The target was a DsrE family protein from Archaea: MTDKKDLLVIISSSDREKILTALMYARNTHKYEWMGKVRVVFFGPAQRVLVDDAEIASEVDSMVTMVEPVACKYISDRDDLSEMTSKIGVRVEYVGTIIADYINRGFVPMVW

The starting antibody Fv, with heavy (HC) and light (LC) chains each numbered sequentially, was: VH: EVTLKESGPALVKPTQTLTLTCTFSGFSSSIEDMAVGWIRQPPGKALEWLANISRQNRKYYNPSLKNRLTISKDTSKNQVVLTMTNMDPVDTATYYCARIMLNMLYVWGQGTMVTVSS VL: DIQMTQSPSSLSASVGDRVTITCLASEDIKKLLAWYQQKPGKAPKLLIYASSKLESGVPSRFSGSGSGTDYTLTISSLQPEDFATYYCQQSKSRPMTFGGGTKVEIK

Computed backbone of the complex, before any changes:
């Protein structure tokens, strides 16, 4: 009854509506305490959409303290996204070990 | 850092087609990874958006210009090209290219003045 | 398309004055608004993004605020180098659209 699982939302899709739906689910899960901790990782084509779509960027900025979002440093540096990703409020880190650490600590991964 | 420079003719006759290029330079830059827009400004007047090309090569045009515009990337020359057909004296303006991030004009070129007259 | 209405079209002010420029959007733009400064003969320069975030190197006398459809740019104490034309631009939706500009002139 206090054994809520922690949620890791991995957002990889370049589909705008899938990204918005994933963010809505992450926000609501945090807001309504459907699960424990909620964390968001941007990993893949979604990282380019994050810096290209101002509505998505604004939605993420409003959630920074709720879900502590991180984007993959390798992709961000390769595609010259890192400065703008950071301006949105998203940390830019190598996410392979971050994802593994979350999963090893019992976070349930959900890939969008 | 990425820098942009517009180039093209300073003078165009009415009815002719204007071709402008935006050349990108800077450390580790590639046009493939950039969204780019074109904006013009008639002398003493407000900014007017013309066209954008996204990182995914999606093209967006100002509908008031009635299909006079074509935007494309030339990756071999690291350039974005804007073509505007059927030029008229009212099209006299400074033309800017700019790098787009978050649907904003983050880095601007210096601009190139284009005069349309007989 | 989202229409941007900027006011005033021009204003005269003295060094040290507080200046306020307004943009109204035809629909909710969720704070996705940029402000540009353009000096004569120069390209515009980004000042503020996301309604209130200052671009790097922009003096703190510039500030932005607003939500929904109503947005403002404020210069708390006008300096000689601030005499320029200012443009707002909504960044919520494609195509991007601009306000008509506000020319700030010396009184």

All structures and binding changes were computed predictions rather than measurements.

The first mutant, LC K30Q, removed a CDR-L1 lysine that formed a salt bridge with target E55. Its predicted affinity sank below that of the parent, the best design so far. The mutant could not be placed confidently on the target, but a neutral amide was probably a poor substitute for the charge pair.

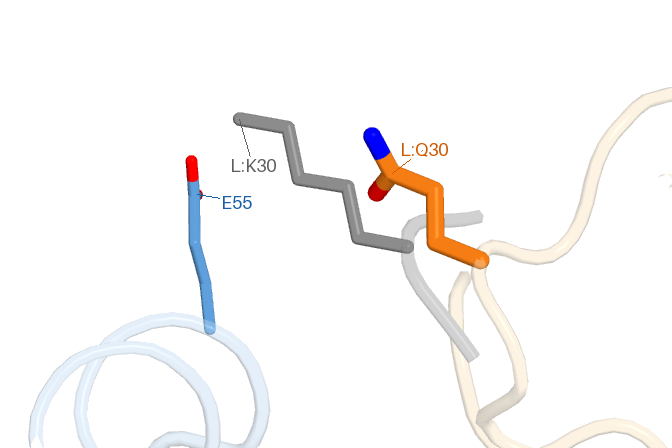
LC K30Q beside target E55, with the old side chain in gray, the new one in orange and target residues in blue. Each close-up shows one of several predicted models, with close polar atoms joined by dashes; the text follows the consensus of the predictions, so the two can differ.

HC N103I put a branched hydrocarbon in place of a CDR-H3 asparagine that only grazed target D52. With this mutation, the target was expected to be held more weakly. No reliable binding geometry emerged, and the asparagine's faint contact did not explain the loss.

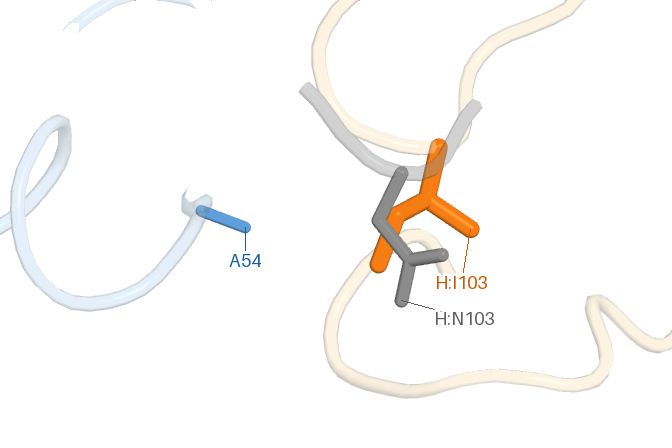
HC N103I, shown with target A54.

HC Y106R replaced a CDR-H3 tyrosine that hydrogen-bonded to target E83 and lay against target M84 and K87. It was predicted to be strongly affinity-lowering. The arrangement of the complex became uncertain, possibly because a flexible, charged arginine could not supply the ring's broad packing surface.

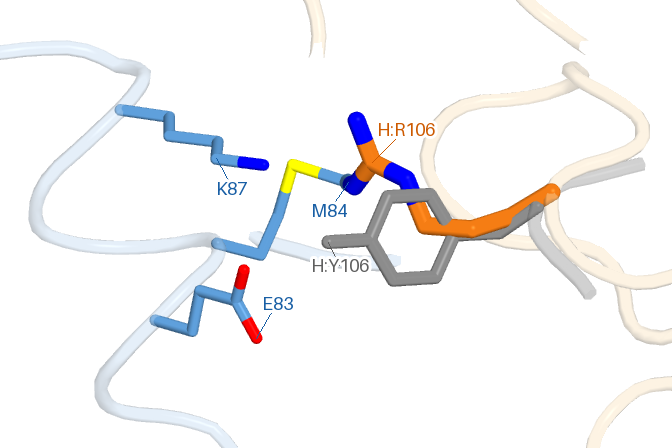
HC Y106R, shown with target E83, M84 and K87.

LC S91A took the hydroxyl off a CDR-L3 serine that lightly touched target A54. The modeled complex suggested essentially unchanged binding, and the parent was kept. Alanine made the same light contact, while LC K53 gained a hydrogen bond to the backbone of target K87. The hydroxyl appeared to contribute little.

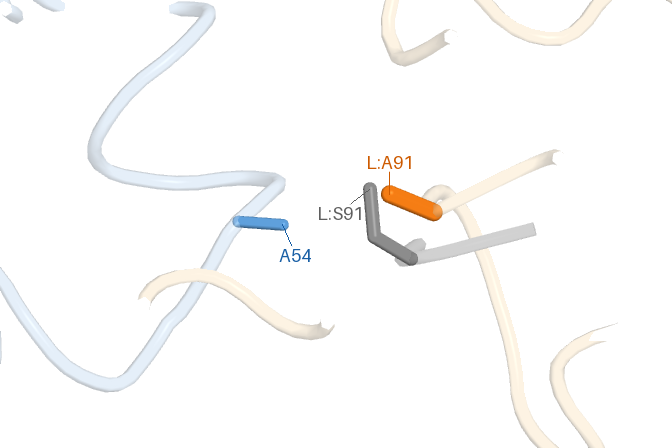
LC S91A beside target A54.

LC E55R reversed the charge of a CDR-L2 glutamate that formed a salt bridge with target K87. Predicted affinity fell below the parent's. There was no dependable structure to inspect, but setting arginine opposite a lysine would plausibly have turned attraction into repulsion.

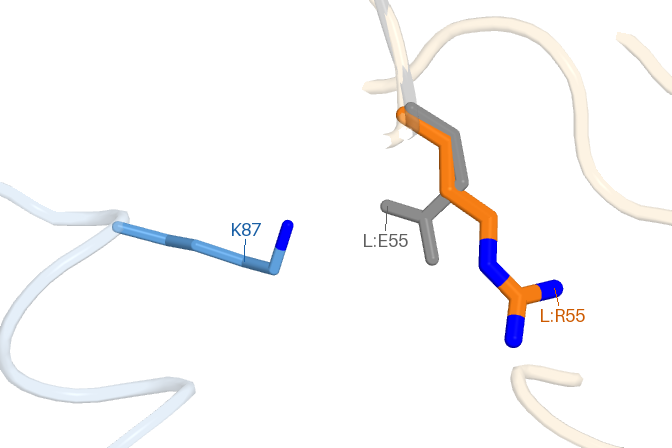
LC E55R laid onto the parent's pose, with target K87.

HC D33Y exchanged a CDR-H1 aspartate that sat close to another negative residue, target D79. The mutant was expected to hold the target more tightly, and it became the parent. Tyrosine packed against target R48 and D79, although HC L102 lost its contact with target I88. The gain probably came from relieving charge repulsion, adding an aromatic surface, or both.

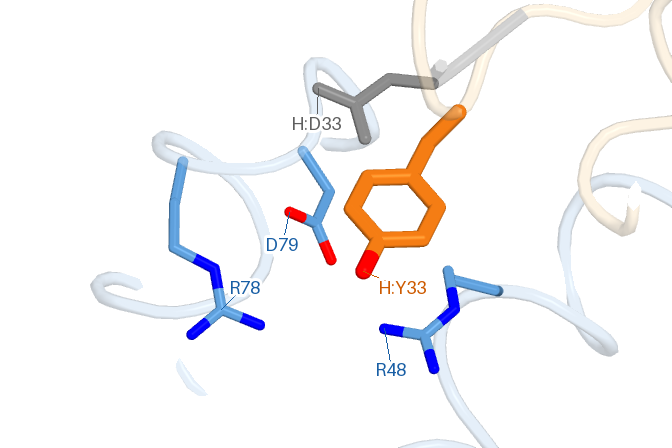
HC D33Y, shown with target R48, R78 and D79.

HC Q56H changed a CDR-H2 glutamine that just reached target D52. The prediction classed it as affinity-lowering. Histidine brushed target R48 instead. Its rigid ring may have fitted less easily than glutamine, though such marginal contacts gave no firm explanation.

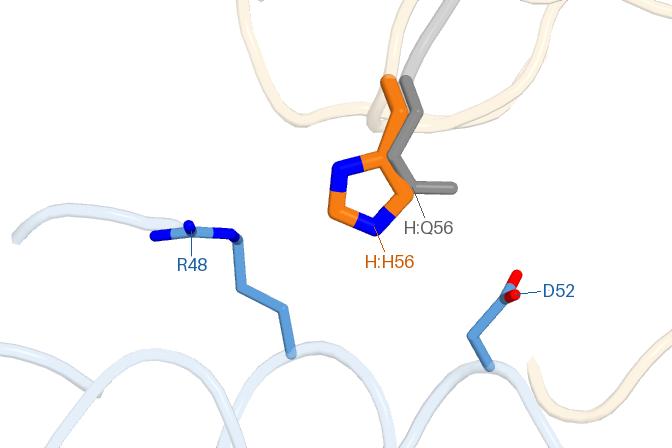
HC Q56H, shown with target R48 and D52.

HC N103Q lengthened the asparagine at the edge of target D52 by one methylene while keeping its amide. The modeled complex pointed to looser binding than the parent's. Glutamine still only skimmed target D52, and HC M101 no longer packed against target V51. The extra length may have disturbed the neighboring part of CDR-H3.

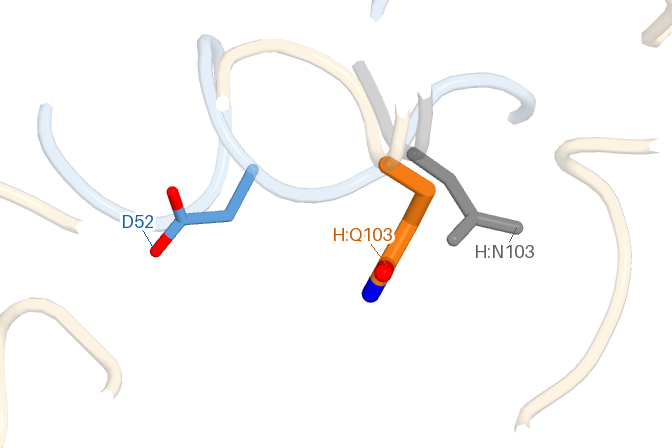
HC N103Q beside target D52.

HC N103S shortened the same asparagine next to target D52. Computed affinity dropped below the parent's. Serine made glancing contacts with target D52 and A54, and HC L102 regained target I88, but HC M101 again lost target V51. With hydrophobic, longer and shorter replacements all disfavored, asparagine's particular size and polarity seemed to suit this loop.

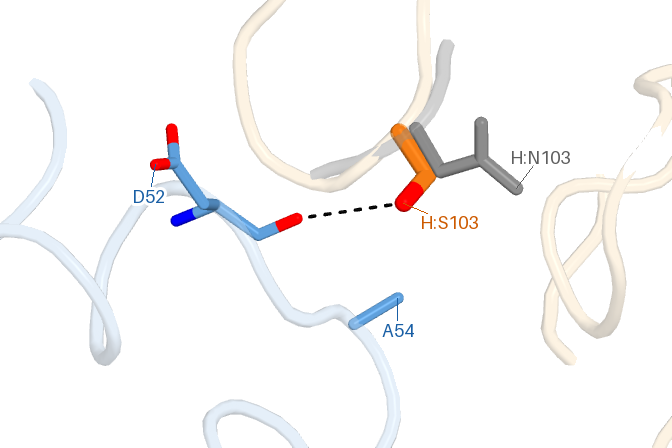
HC N103S, shown with target D52 and A54.

HC Q56K placed a positive charge where glutamine had lightly touched target D52. The target was predicted to be held far more weakly. Lysine found no stable partner, and HC L102 traded contact with target A54 for target I88. The nearby aspartate yielded no salt bridge, and the charge may have been unwelcome near HC R55 and target R48.

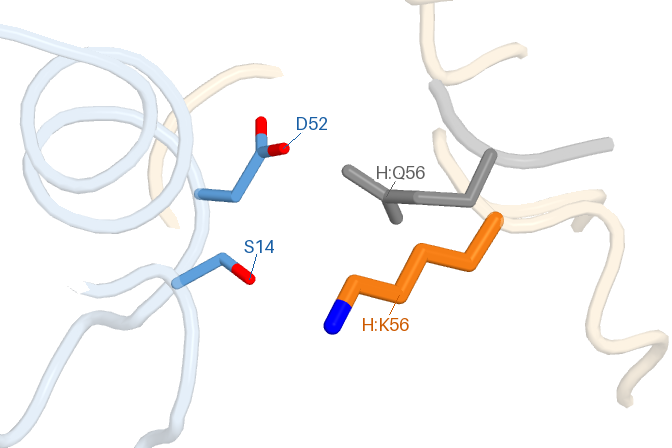
HC Q56K, shown with target S14 and D52.

The next mutant combined HC S54D, HC I100V and LC E55Q. Neither HC residue had a consistent target contact, while the LC glutamate was paired with target K87. The combination was predicted to be affinity-enhancing, and all three mutations passed into the parent. LC Q55 hydrogen-bonded to target K87, HC V100 still made no steady contact, and HC D54 sat near the like charge of target D52. HC R55 gained a backbone hydrogen bond to target D52, while HC M101 lost its packing on target V51. A small adjustment of CDR-H2 may have helped, but no single mutation could be credited.

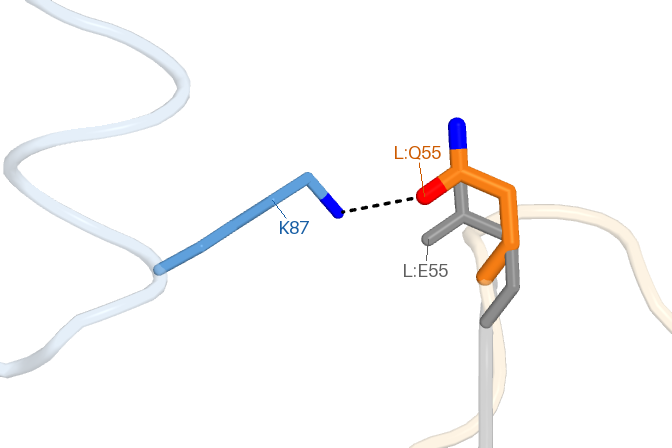
LC E55Q, one of the three mutations, beside target K87.

LC K30Y, Q55G and S91Y were then made together. In the parent, LC K30 only grazed target E55, LC Q55 hydrogen-bonded to target K87, and LC S91 brushed target A54. The model suggested much looser binding. LC Y91 packed against target A54 and LC Y49 against target K87, but LC Y30 and G55 had no stable partners. The backbone hydrogen bond between HC N103 and target D52 disappeared, as did the packing of LC L32 on target E55. These losses probably outweighed the added packing, though the mutations' effects could not be separated.

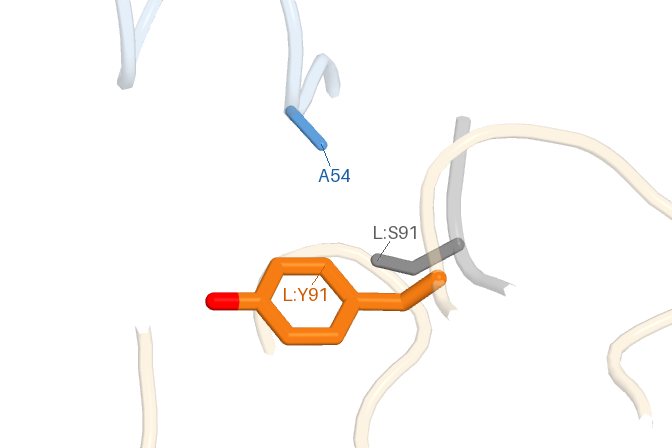
LC S91Y, one of the three mutations, beside target A54.

HC Y106R was tried again in the current parent, where the tyrosine hydrogen-bonded to target E83 and packed against target E83, M84 and K87. Predicted affinity sank far below the parent's. Arginine formed a salt bridge with target E83 but kept none of the packing, which suggested that the ring mattered more here than a charge pair.

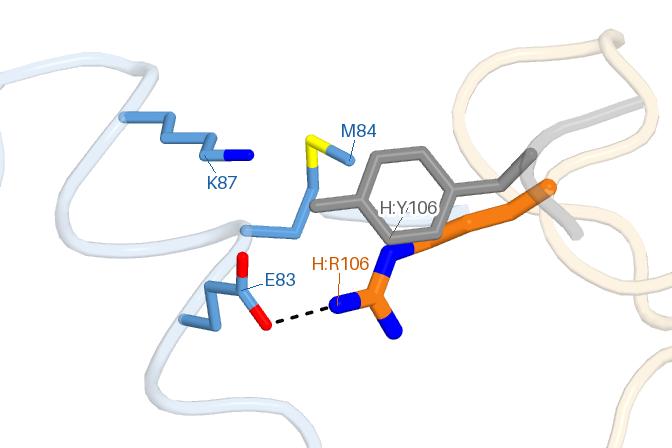
HC Y106R, shown with target E83, M84 and K87.

HC Q56R replaced the CDR-H2 glutamine, which by now hydrogen-bonded to target S14. A much weaker hold on the target was expected. Arginine bonded to the backbone of target S14 and HC L102 picked up target I88, but the hydrogen bonds from HC N103 to target D52 and from LC Q55 to target K87 were lost. As with lysine, a long positive side chain seemed to unsettle the wider interface.

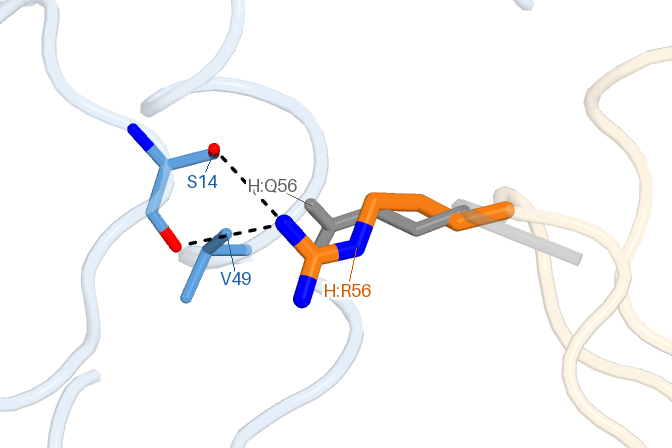
HC Q56R, shown with target S14 and V49.

HC Q56S exchanged that glutamine, the partner of target S14, for a small polar residue. It was modeled as affinity-preserving and was not carried forward. Serine only skimmed target S14, V49 and D52. Packing on target V51 passed from HC R55 to HC M101, and HC Y106 gained a hydrogen bond to target K87. Avoiding a ring or positive charge here apparently mattered more than keeping glutamine's hydrogen bond.

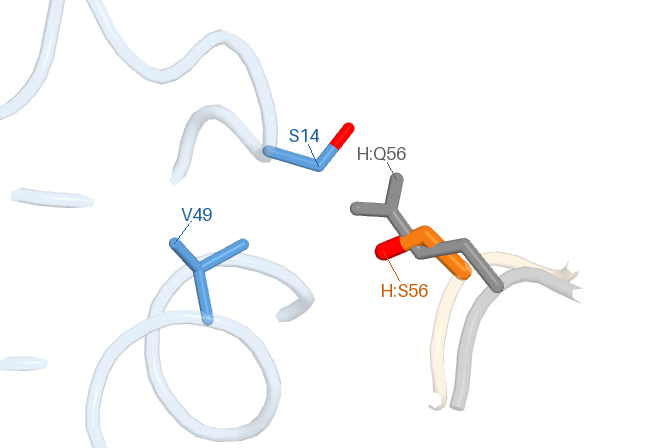
HC Q56S, shown with target S14 and V49.

HC A35Y enlarged a CDR-H1 alanine that scarcely reached target D52. The modeled complex indicated about the same binding, so the parent stayed. Tyrosine packed against target D52, and HC D54 was no longer close to that charge. However, HC R55 lost its packing on target V51 and its backbone hydrogen bond to target D52, so gains and losses probably canceled.

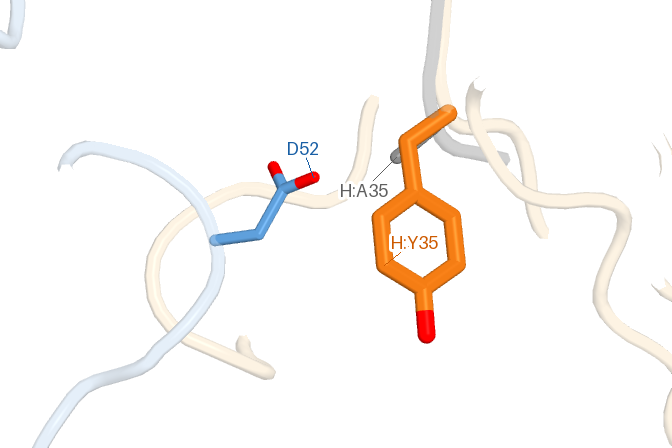
HC A35Y beside target D52.

HC R55V removed a CDR-H2 arginine that packed against target R48, V51, D52 and L81 and held target D52 through both a salt bridge and a backbone hydrogen bond. Predicted affinity rose, and this mutant became the parent. Valine kept the packing on target R48 and D52. Target D52 gained a salt bridge with LC R94 and a backbone hydrogen bond with HC L102, and HC M101 returned to target V51. Packing was lost between HC Y33 and target D79, and between HC Y106 and target E83. A compact, neutral residue probably sat more easily beside target R48 and left room for other loops to engage.

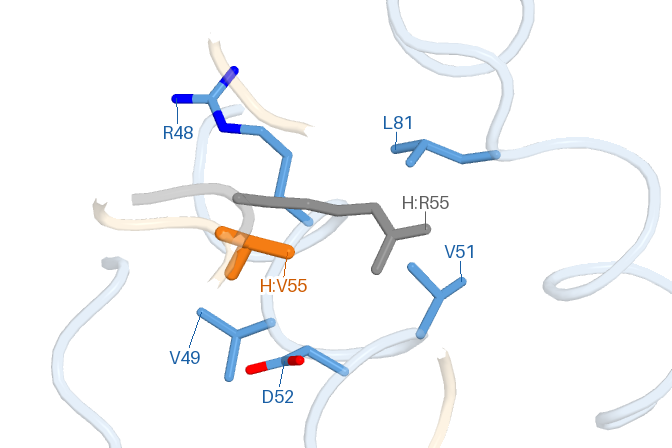
HC R55V, shown with target R48, V49, V51, D52 and L81.

HC Y33D restored the starting aspartate in place of the tyrosine that now rested on target R48. The target was predicted to be held far more weakly. Aspartate kept that contact and added a salt bridge to it, and HC Q56 gained a hydrogen bond to the backbone of target S14. Yet the carboxylate again lay near target D79, and that repulsion, together with loss of the ring, probably outweighed the new bonds.

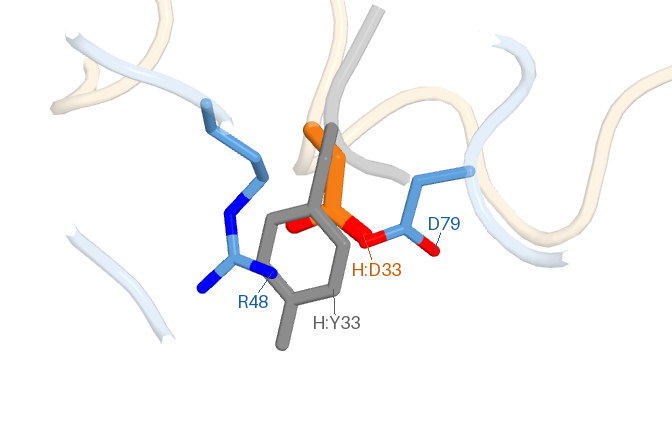
HC Y33D, shown with target R48 and D79.

The best design overall carried HC D33Y, S54D, R55V and I100V with LC E55Q. Its interface was modeled with confidence, and its predicted binding was far better than that of the starting Fv. Its sequence was: VH: EVTLKESGPALVKPTQTLTLTCTFSGFSSSIEYMAVGWIRQPPGKALEWLANIDVQNRKYYNPSLKNRLTISKDTSKNQVVLTMTNMDPVDTATYYCARVMLNMLYVWGQGTMVTVSS VL: DIQMTQSPSSLSASVGDRVTITCLASEDIKKLLAWYQQKPGKAPKLLIYASSKLQSGVPSRFSGSGSGTDYTLTISSLQPEDFATYYCQQSKSRPMTFGGGTKVEIK

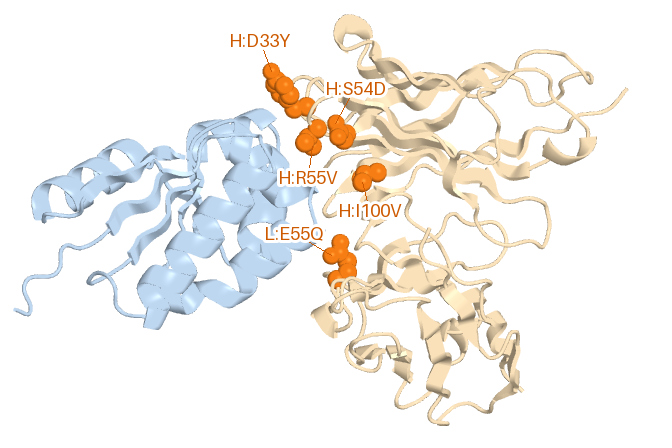
The whole final complex, with the target in pale blue, the binder in pale orange and side chains that differ from the start as orange spheres.

Overall, the predictions favored an interface centered on CDR-H3. Hydrophobic HC M101 and L102 covered target V51 and M84, while the backbone of HC L102 and N103 bonded to the target backbone at V51 and D52. Asparagine was preferred to every replacement tried at HC 103, and tyrosine was strongly preferred to arginine at HC 106, where it packed on target M84 and hydrogen-bonded to target E83.

Around that center, positive side chains met the target's acids: HC R99 with target D80, LC K30 with target E55, LC K53 with target D61 and LC R94 with target D52. Of these, only LC K30 was tested. Beside target R48, the predictions favored uncharged packing residues, tyrosine at HC 33 and valine at HC 55. Neutral, polar glutamine or serine suited HC 56, and glutamine or glutamate at LC 55 gave target K87 a partner.

The choices to avoid were aspartate at HC 33, histidine, lysine or arginine at HC 56, arginine at LC 55 or HC 106, and loss of the charge at LC 30. A salt bridge alone was a poor guide: at HC 33, 55 and 106, an uncharged residue that packed against the target was predicted to bind better than a charged one that formed an ion pair.